# Designing an antibody against CutA

The target is the cation tolerance protein CutA from Actinomycetes.

Target sequence: MTVHLVVTTATPDRKSGEQLAGSAVAARLAGTAQVVGPITSFFRHLGESGQGEEFNVTFKTTDARYAELEAHIIANHPWNKPEVTAVELVRGSADYLAWAEESTRRD

Starting antibody Fv, with VH and VL each numbered sequentially: VH: QVQLQESGPGLVKPSETLSLTCTVSGYSIKDSLLWGWIRQPPGKGLEWIGSIVLNVLAVYNPSLKTRVTISVDTSKNQFSLKLSSVTAADTAVYYCARRERLGSGARSRNRKRFDIWGQGTMVTVSS VL: QSALTQPPSASGSPGQSVTISCTGTSSDIGENNYLSWYQQHPGKAPKLMIYEDSKRPSGVPDRFSGSKSGNTASLTVSGLQAEDEADYYCSSHLPGARVVFGGGTKLTVL

All structures and effects described here come from computational prediction, not measurement.

## Mutant 1

What happens when VH S108I, VH N110K and VL N33G are combined?

Result: The mutant ranks far below the starting design, which remains the incumbent. In that design, CDR-H3 residues VH S108 and N110 hydrogen-bond to the target's backbone, S108 at N80 and N110 at I74, H77 and P78. VL N33 only grazes target Q19. The mutant cannot be placed reliably, perhaps because the bulkier side chains disturb CDR-H3, though no substitution is tested alone.

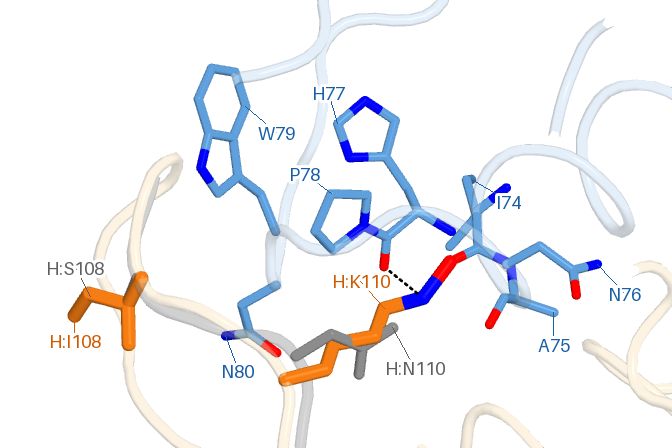
VH N110K and S108I near target I74 to N80, with old side chains gray, new ones orange and target residues blue. Here and below, any dashes link polar atoms that lie close in one sampled model; the text follows the consensus of the predictions, so the two can differ.

## Mutant 2

How does the design respond to VH R101K, VH N110Q and VL H93F?

Result: It ranks higher and becomes the incumbent. VH Q110 keeps the asparagine's contacts and adds a hydrogen bond to the backbone of target W79, plausibly because its amide reaches farther. VH G105, R107 and S108 gain backbone hydrogen bonds to the same target loop. VH K101 loses the arginine's bond to target N80, and VL 93 makes no lasting contact either way. The substitutions share the credit.

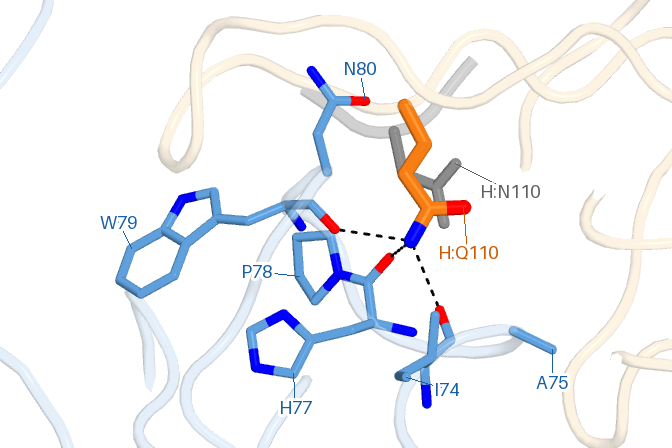
VH N110Q beside target I74, A75 and H77 to N80.

## Mutant 3

What does VH R107W do in CDR-H3?

Result: The predicted effect is strongly negative, and the incumbent stays. VH R107 lies against target F43, H45 and W79, forms a salt bridge with target E54 and bonds to W79 through its backbone. With tryptophan, no dependable pose emerges. This aromatic patch with a neighboring acid probably needs a flexible, positively charged side chain.

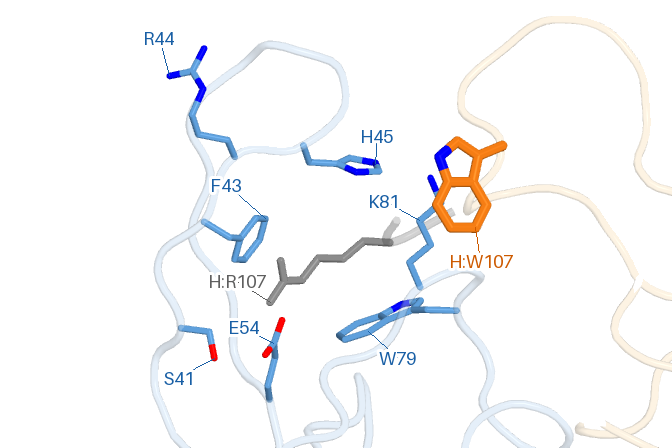
VH R107W, overlaid on the earlier design's pose, near target F43, H45, E54 and W79.

## Mutant 4

What follows from VH G103K?

Result: The ranking is essentially unchanged, so the substitution is not kept. VH G103 makes a backbone hydrogen bond to target N80, which lysine merely brushes. VH G105 and S108 also lose bonds to N80, but VH L102 and S104 gain them, and VH Q110 packs against it. The loop seems to trade one set of contacts for a comparable one.

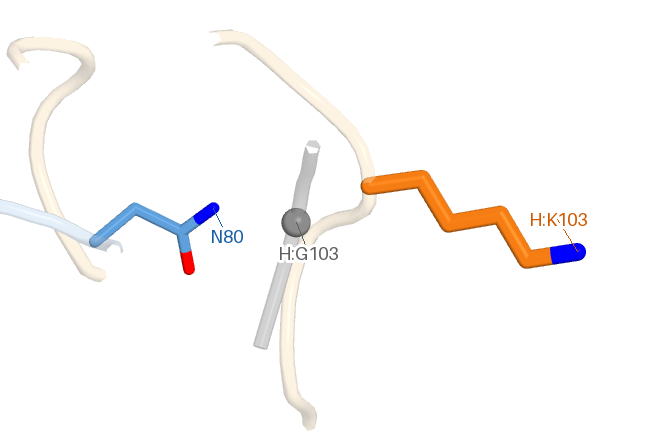
VH G103K beside target N80.

## Mutant 5

How does VH A106F compare with the incumbent?

Result: It underperforms in silico and is dropped. VH A106 pairs its backbone with that of target N80 and K81 and rests against K81. Phenylalanine touches K81 and reaches target F43, but the backbone pairing disappears. A small side chain probably lets the main chains approach closely, which appears to be worth more than the added packing.

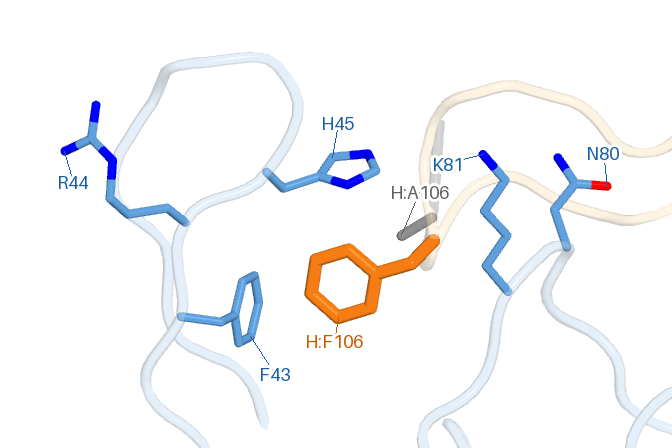
VH A106F near target F43, H45, N80 and K81.

## Mutant 6

What is the effect of VL E31S in CDR-L1?

Result: The predicted effect is neutral, and glutamate stays. VL E31 forms a salt bridge with target K15, whereas the short, uncharged serine hardly reaches it. This charge pair apparently contributes little here, as is common when water competes for both partners.

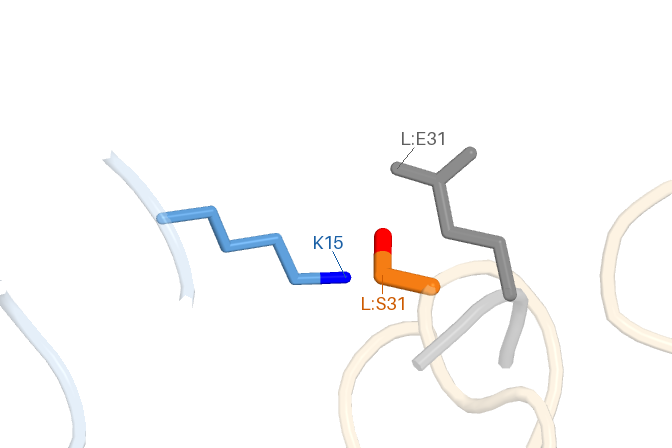
VL E31S beside target K15.

## Mutant 7

Where do VH S108L, R109L and K112E together place the design?

Result: It ranks much lower, leaving the incumbent in place. VH S108 hydrogen-bonds through its backbone to target N80. VH R109 lightly touches target P78 and N80, and VH K112 skims target A75 to H77. The mutant has no convincing pose. As in mutant 1, a bulky hydrophobic residue replaces S108, making that position a suspect, but the lost positive charges could also matter.

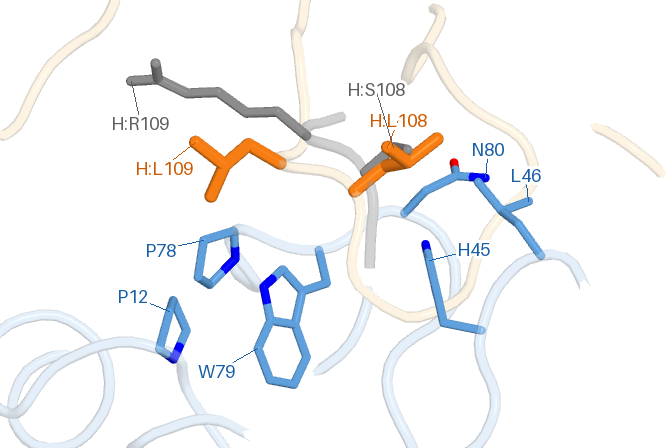
VH S108L and R109L near target H45, L46 and P78 to N80.

## Mutant 8

What comes of pairing VL E31D with VL P95I?

Result: The pair outperforms the incumbent in silico and is carried forward. VL D31 preserves the salt bridge with target K15. In CDR-L3, VL I95 keeps proline's packing against target Q19 and extends to N76, spanning two helical stretches. That wider contact is a plausible explanation, although the shorter acid may contribute too.

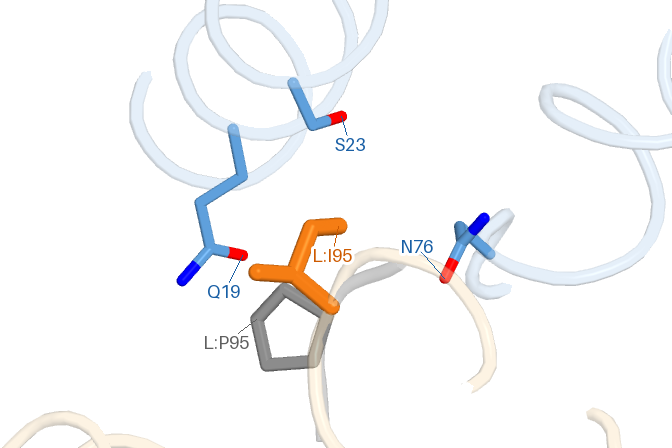
VL P95I near target Q19, S23 and N76.

## Mutant 9

How do VL Y34F and L94Y fare?

Result: The mutant ranks lower, and neither is kept. VL Y34 grazes target H77 and P78, a contact that fades without its hydroxyl. VL 94 only brushes target N76, whether leucine or tyrosine. Elsewhere, VH L102 stops packing against target N80, and VH K112 loses its bonds to the backbone of target N76 and H77. The VL substitutions may therefore act indirectly, by shifting CDR-H3.

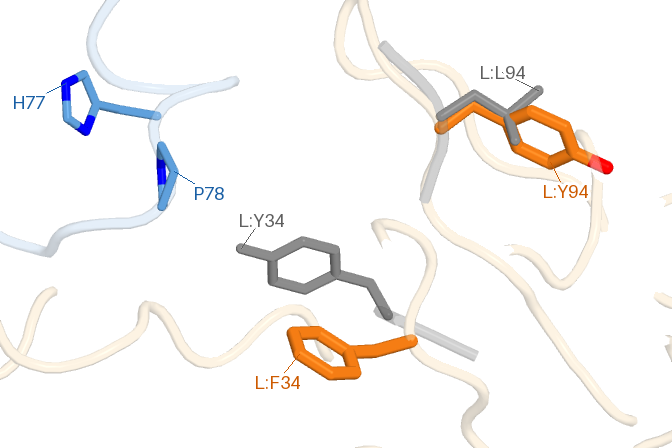
VL L94Y and Y34F near target H77 and P78.

## Mutant 10

What happens with VH L57F, VH S104A and VL I95L?

Result: The predicted effect is large and negative, so the incumbent stands. In CDR-H2, VH L57 packs against target E68, A71 and H72, but phenylalanine misses H72. VL L95 keeps target Q19 and loses N76. VH A104 gains a backbone bond to target K81, which serine only grazed, while VH S108 and K112 lose hydrogen bonds. Side-chain shape seems to matter along this helix, though the causes cannot be separated.

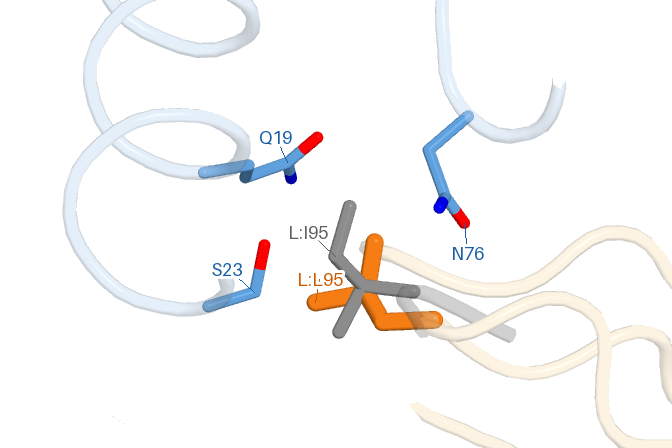
VL I95L near target Q19, S23 and N76.

## Mutant 11

What does VH L54R do in CDR-H2?

Result: This mutant ranks higher and takes over as incumbent. VH L54 packs against target A71 and I74. Arginine preserves that packing and adds a salt bridge with target E70. Its hydrocarbon stem can stand in for leucine while its charged tip reaches the acid, which probably explains the gain.

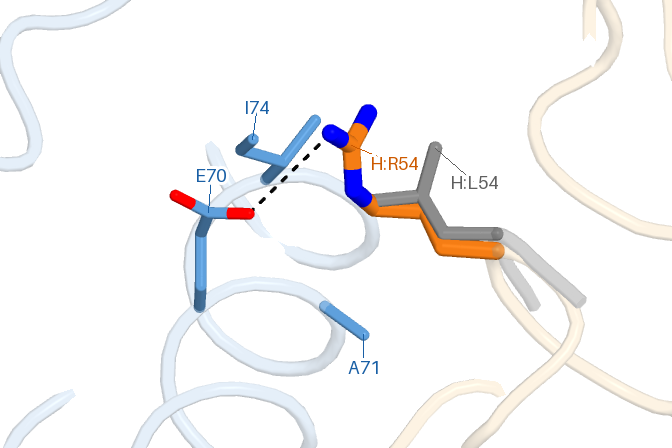
VH L54R beside target E70, A71 and I74.

## Mutant 12

How does the combination of VH R54I and VL G96T rank?

Result: It falls far below the incumbent and is set aside. VH I54 still packs against target A71 and I74 but cannot form the salt bridge with E70. VL G96 makes a backbone hydrogen bond to target N76, whereas threonine only skims S23 and N76. VL I95 exchanges its packing against N76 for a backbone bond, suggesting that CDR-L3 rearranges.

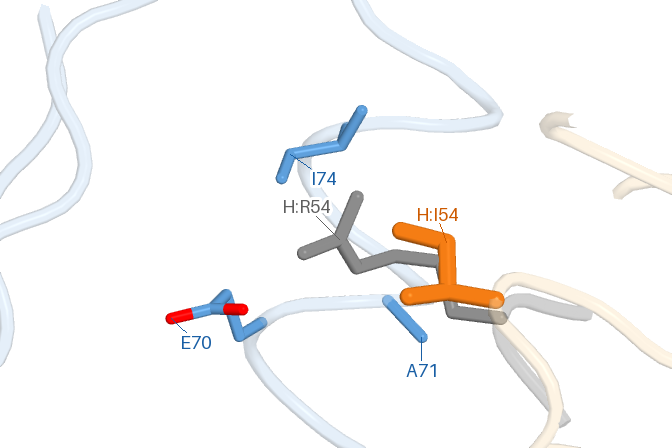
VH R54I, from the double mutant, beside target E70, A71 and I74.

## Mutant 13

What does VH R54I do alone?

Result: It ranks lower, so arginine stays. Packing against target A71 and I74 again survives while the E70 salt bridge goes, supporting the value of that charge pair. The drop is smaller than in mutant 12, which implies that VL G96T adds a cost there, perhaps because threonine is too bulky or too constrained.

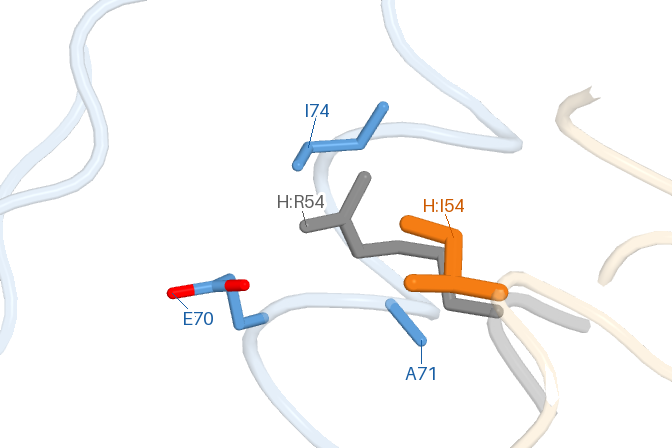
VH R54I beside target E70, A71 and I74.

## Mutant 14

What follows from VH L102Y, VH R109T and VL D31W?

Result: The mutant underperforms in silico and is not adopted. VH Y102 packs against target N80, which leucine only brushed, and VH 109 stays in light contact with target P78 and N80. VL W31 trades the salt bridge with target K15 for packing against K15 and Q19. Since mutant 6 loses that bridge without penalty, the contacts do not clearly explain the drop.

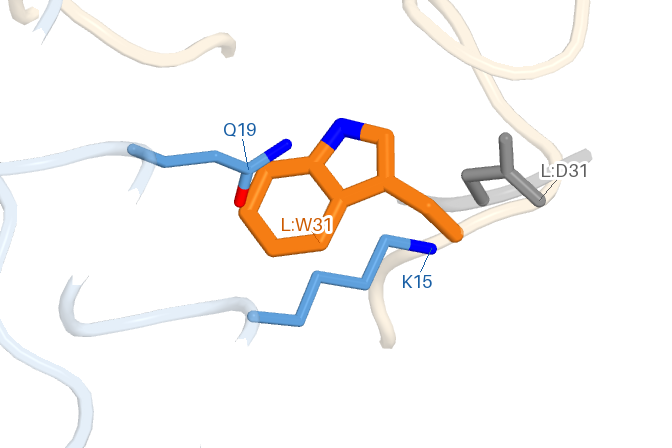
VL D31W near target K15 and Q19.

## Mutant 15

How does the design respond to VH G103W with VL D31Q?

Result: It ranks far lower, and the incumbent is retained. The backbone bond from VH 103 moves from target N80 to K81. VH G105 and S108 lose bonds to N80, and VH L33 leaves target I74. VL Q31 loses contact with target K15, although VL N32 now packs there. Lysine is tolerated at VH 103, so any harm from tryptophan may reflect its rigid bulk, but the VL substitution could share the blame.

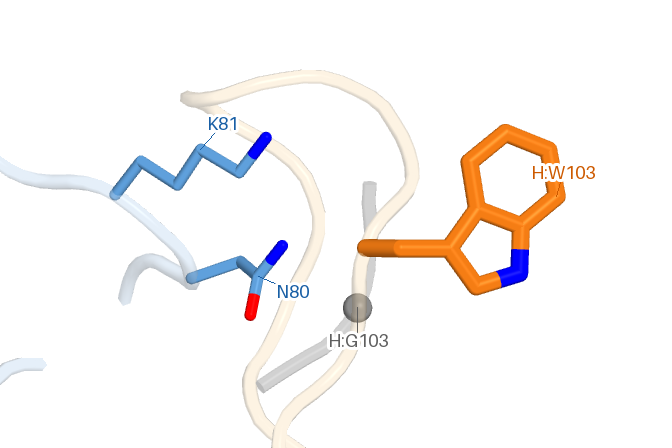
VH G103W near target N80 and K81.

## Mutant 16

What is the effect of VH S104D, VH R109P and VL A97P?

Result: The predicted effect is positive, and this mutant becomes the incumbent. VL P97 replaces alanine's backbone bond to target N76 with packing against A75 and N76, and VL G96 gains a backbone bond to target H72. VH D104 gives up serine's backbone bond to target K81, while VH P109, like arginine, only grazes target P78 and N80. The prolines may stiffen their loops favorably, but no substitution is isolated.

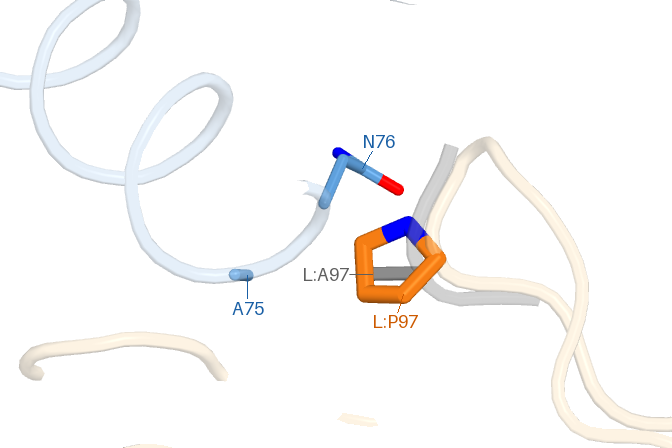
VL A97P beside target A75 and N76.

## The final design

Mutant 16 is the best overall, ranking far above the start with a confidently predicted interface. It carries VH L54R, R101K, S104D, R109P and N110Q, and VL E31D, H93F, P95I and A97P.

Final sequence: VH: QVQLQESGPGLVKPSETLSLTCTVSGYSIKDSLLWGWIRQPPGKGLEWIGSIVRNVLAVYNPSLKTRVTISVDTSKNQFSLKLSSVTAADTAVYYCARREKLGDGARSPQRKRFDIWGQGTMVTVSS VL: QSALTQPPSASGSPGQSVTISCTGTSSDIGDNNYLSWYQQHPGKAPKLMIYEDSKRPSGVPDRFSGSKSGNTASLTVSGLQAEDEADYYCSSFLIGPRVVFGGGTKLTVL

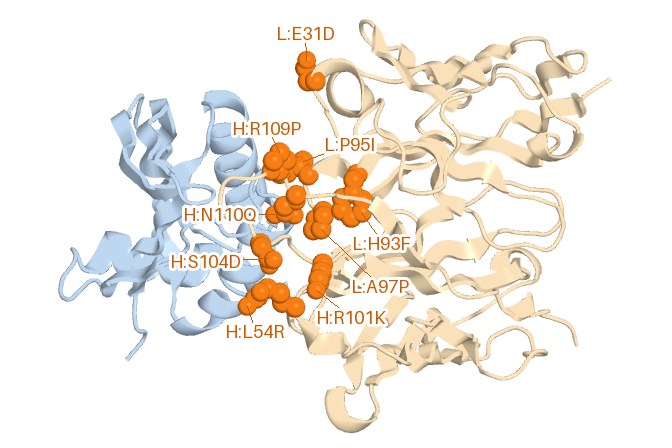
The whole final complex, with the target pale blue, the binder pale orange and side chains that differ from the start as orange spheres.

## What this target wants from a binder

At the target loop from H77 to K81, the predictions favor a CDR-H3 rich in backbone hydrogen bonds. The best design has small residues at VH 106 and 108 and a glutamine amide at VH 110. Arginine is favored at VH 107, where it meets target F43, H45, W79 and E54.

Along the target helix from A67 to N76, the predictions favor aliphatic packing from VH L33, V53 and L57, with arginine at VH 54 to reach target E70. VL I95, G96 and P97 cover the end of that helix, although the isoleucine and proline are tested only alongside other substitutions. An acid at VL 31 complements target K15 but appears optional.

The clearest things to avoid are tryptophan at VH 107, phenylalanine at VH 106 and loss of the charge at VH 54. Evidence from combined substitutions also cautions against bulky hydrophobic residues at VH 108, tryptophan at VH 103 and threonine at VL 96.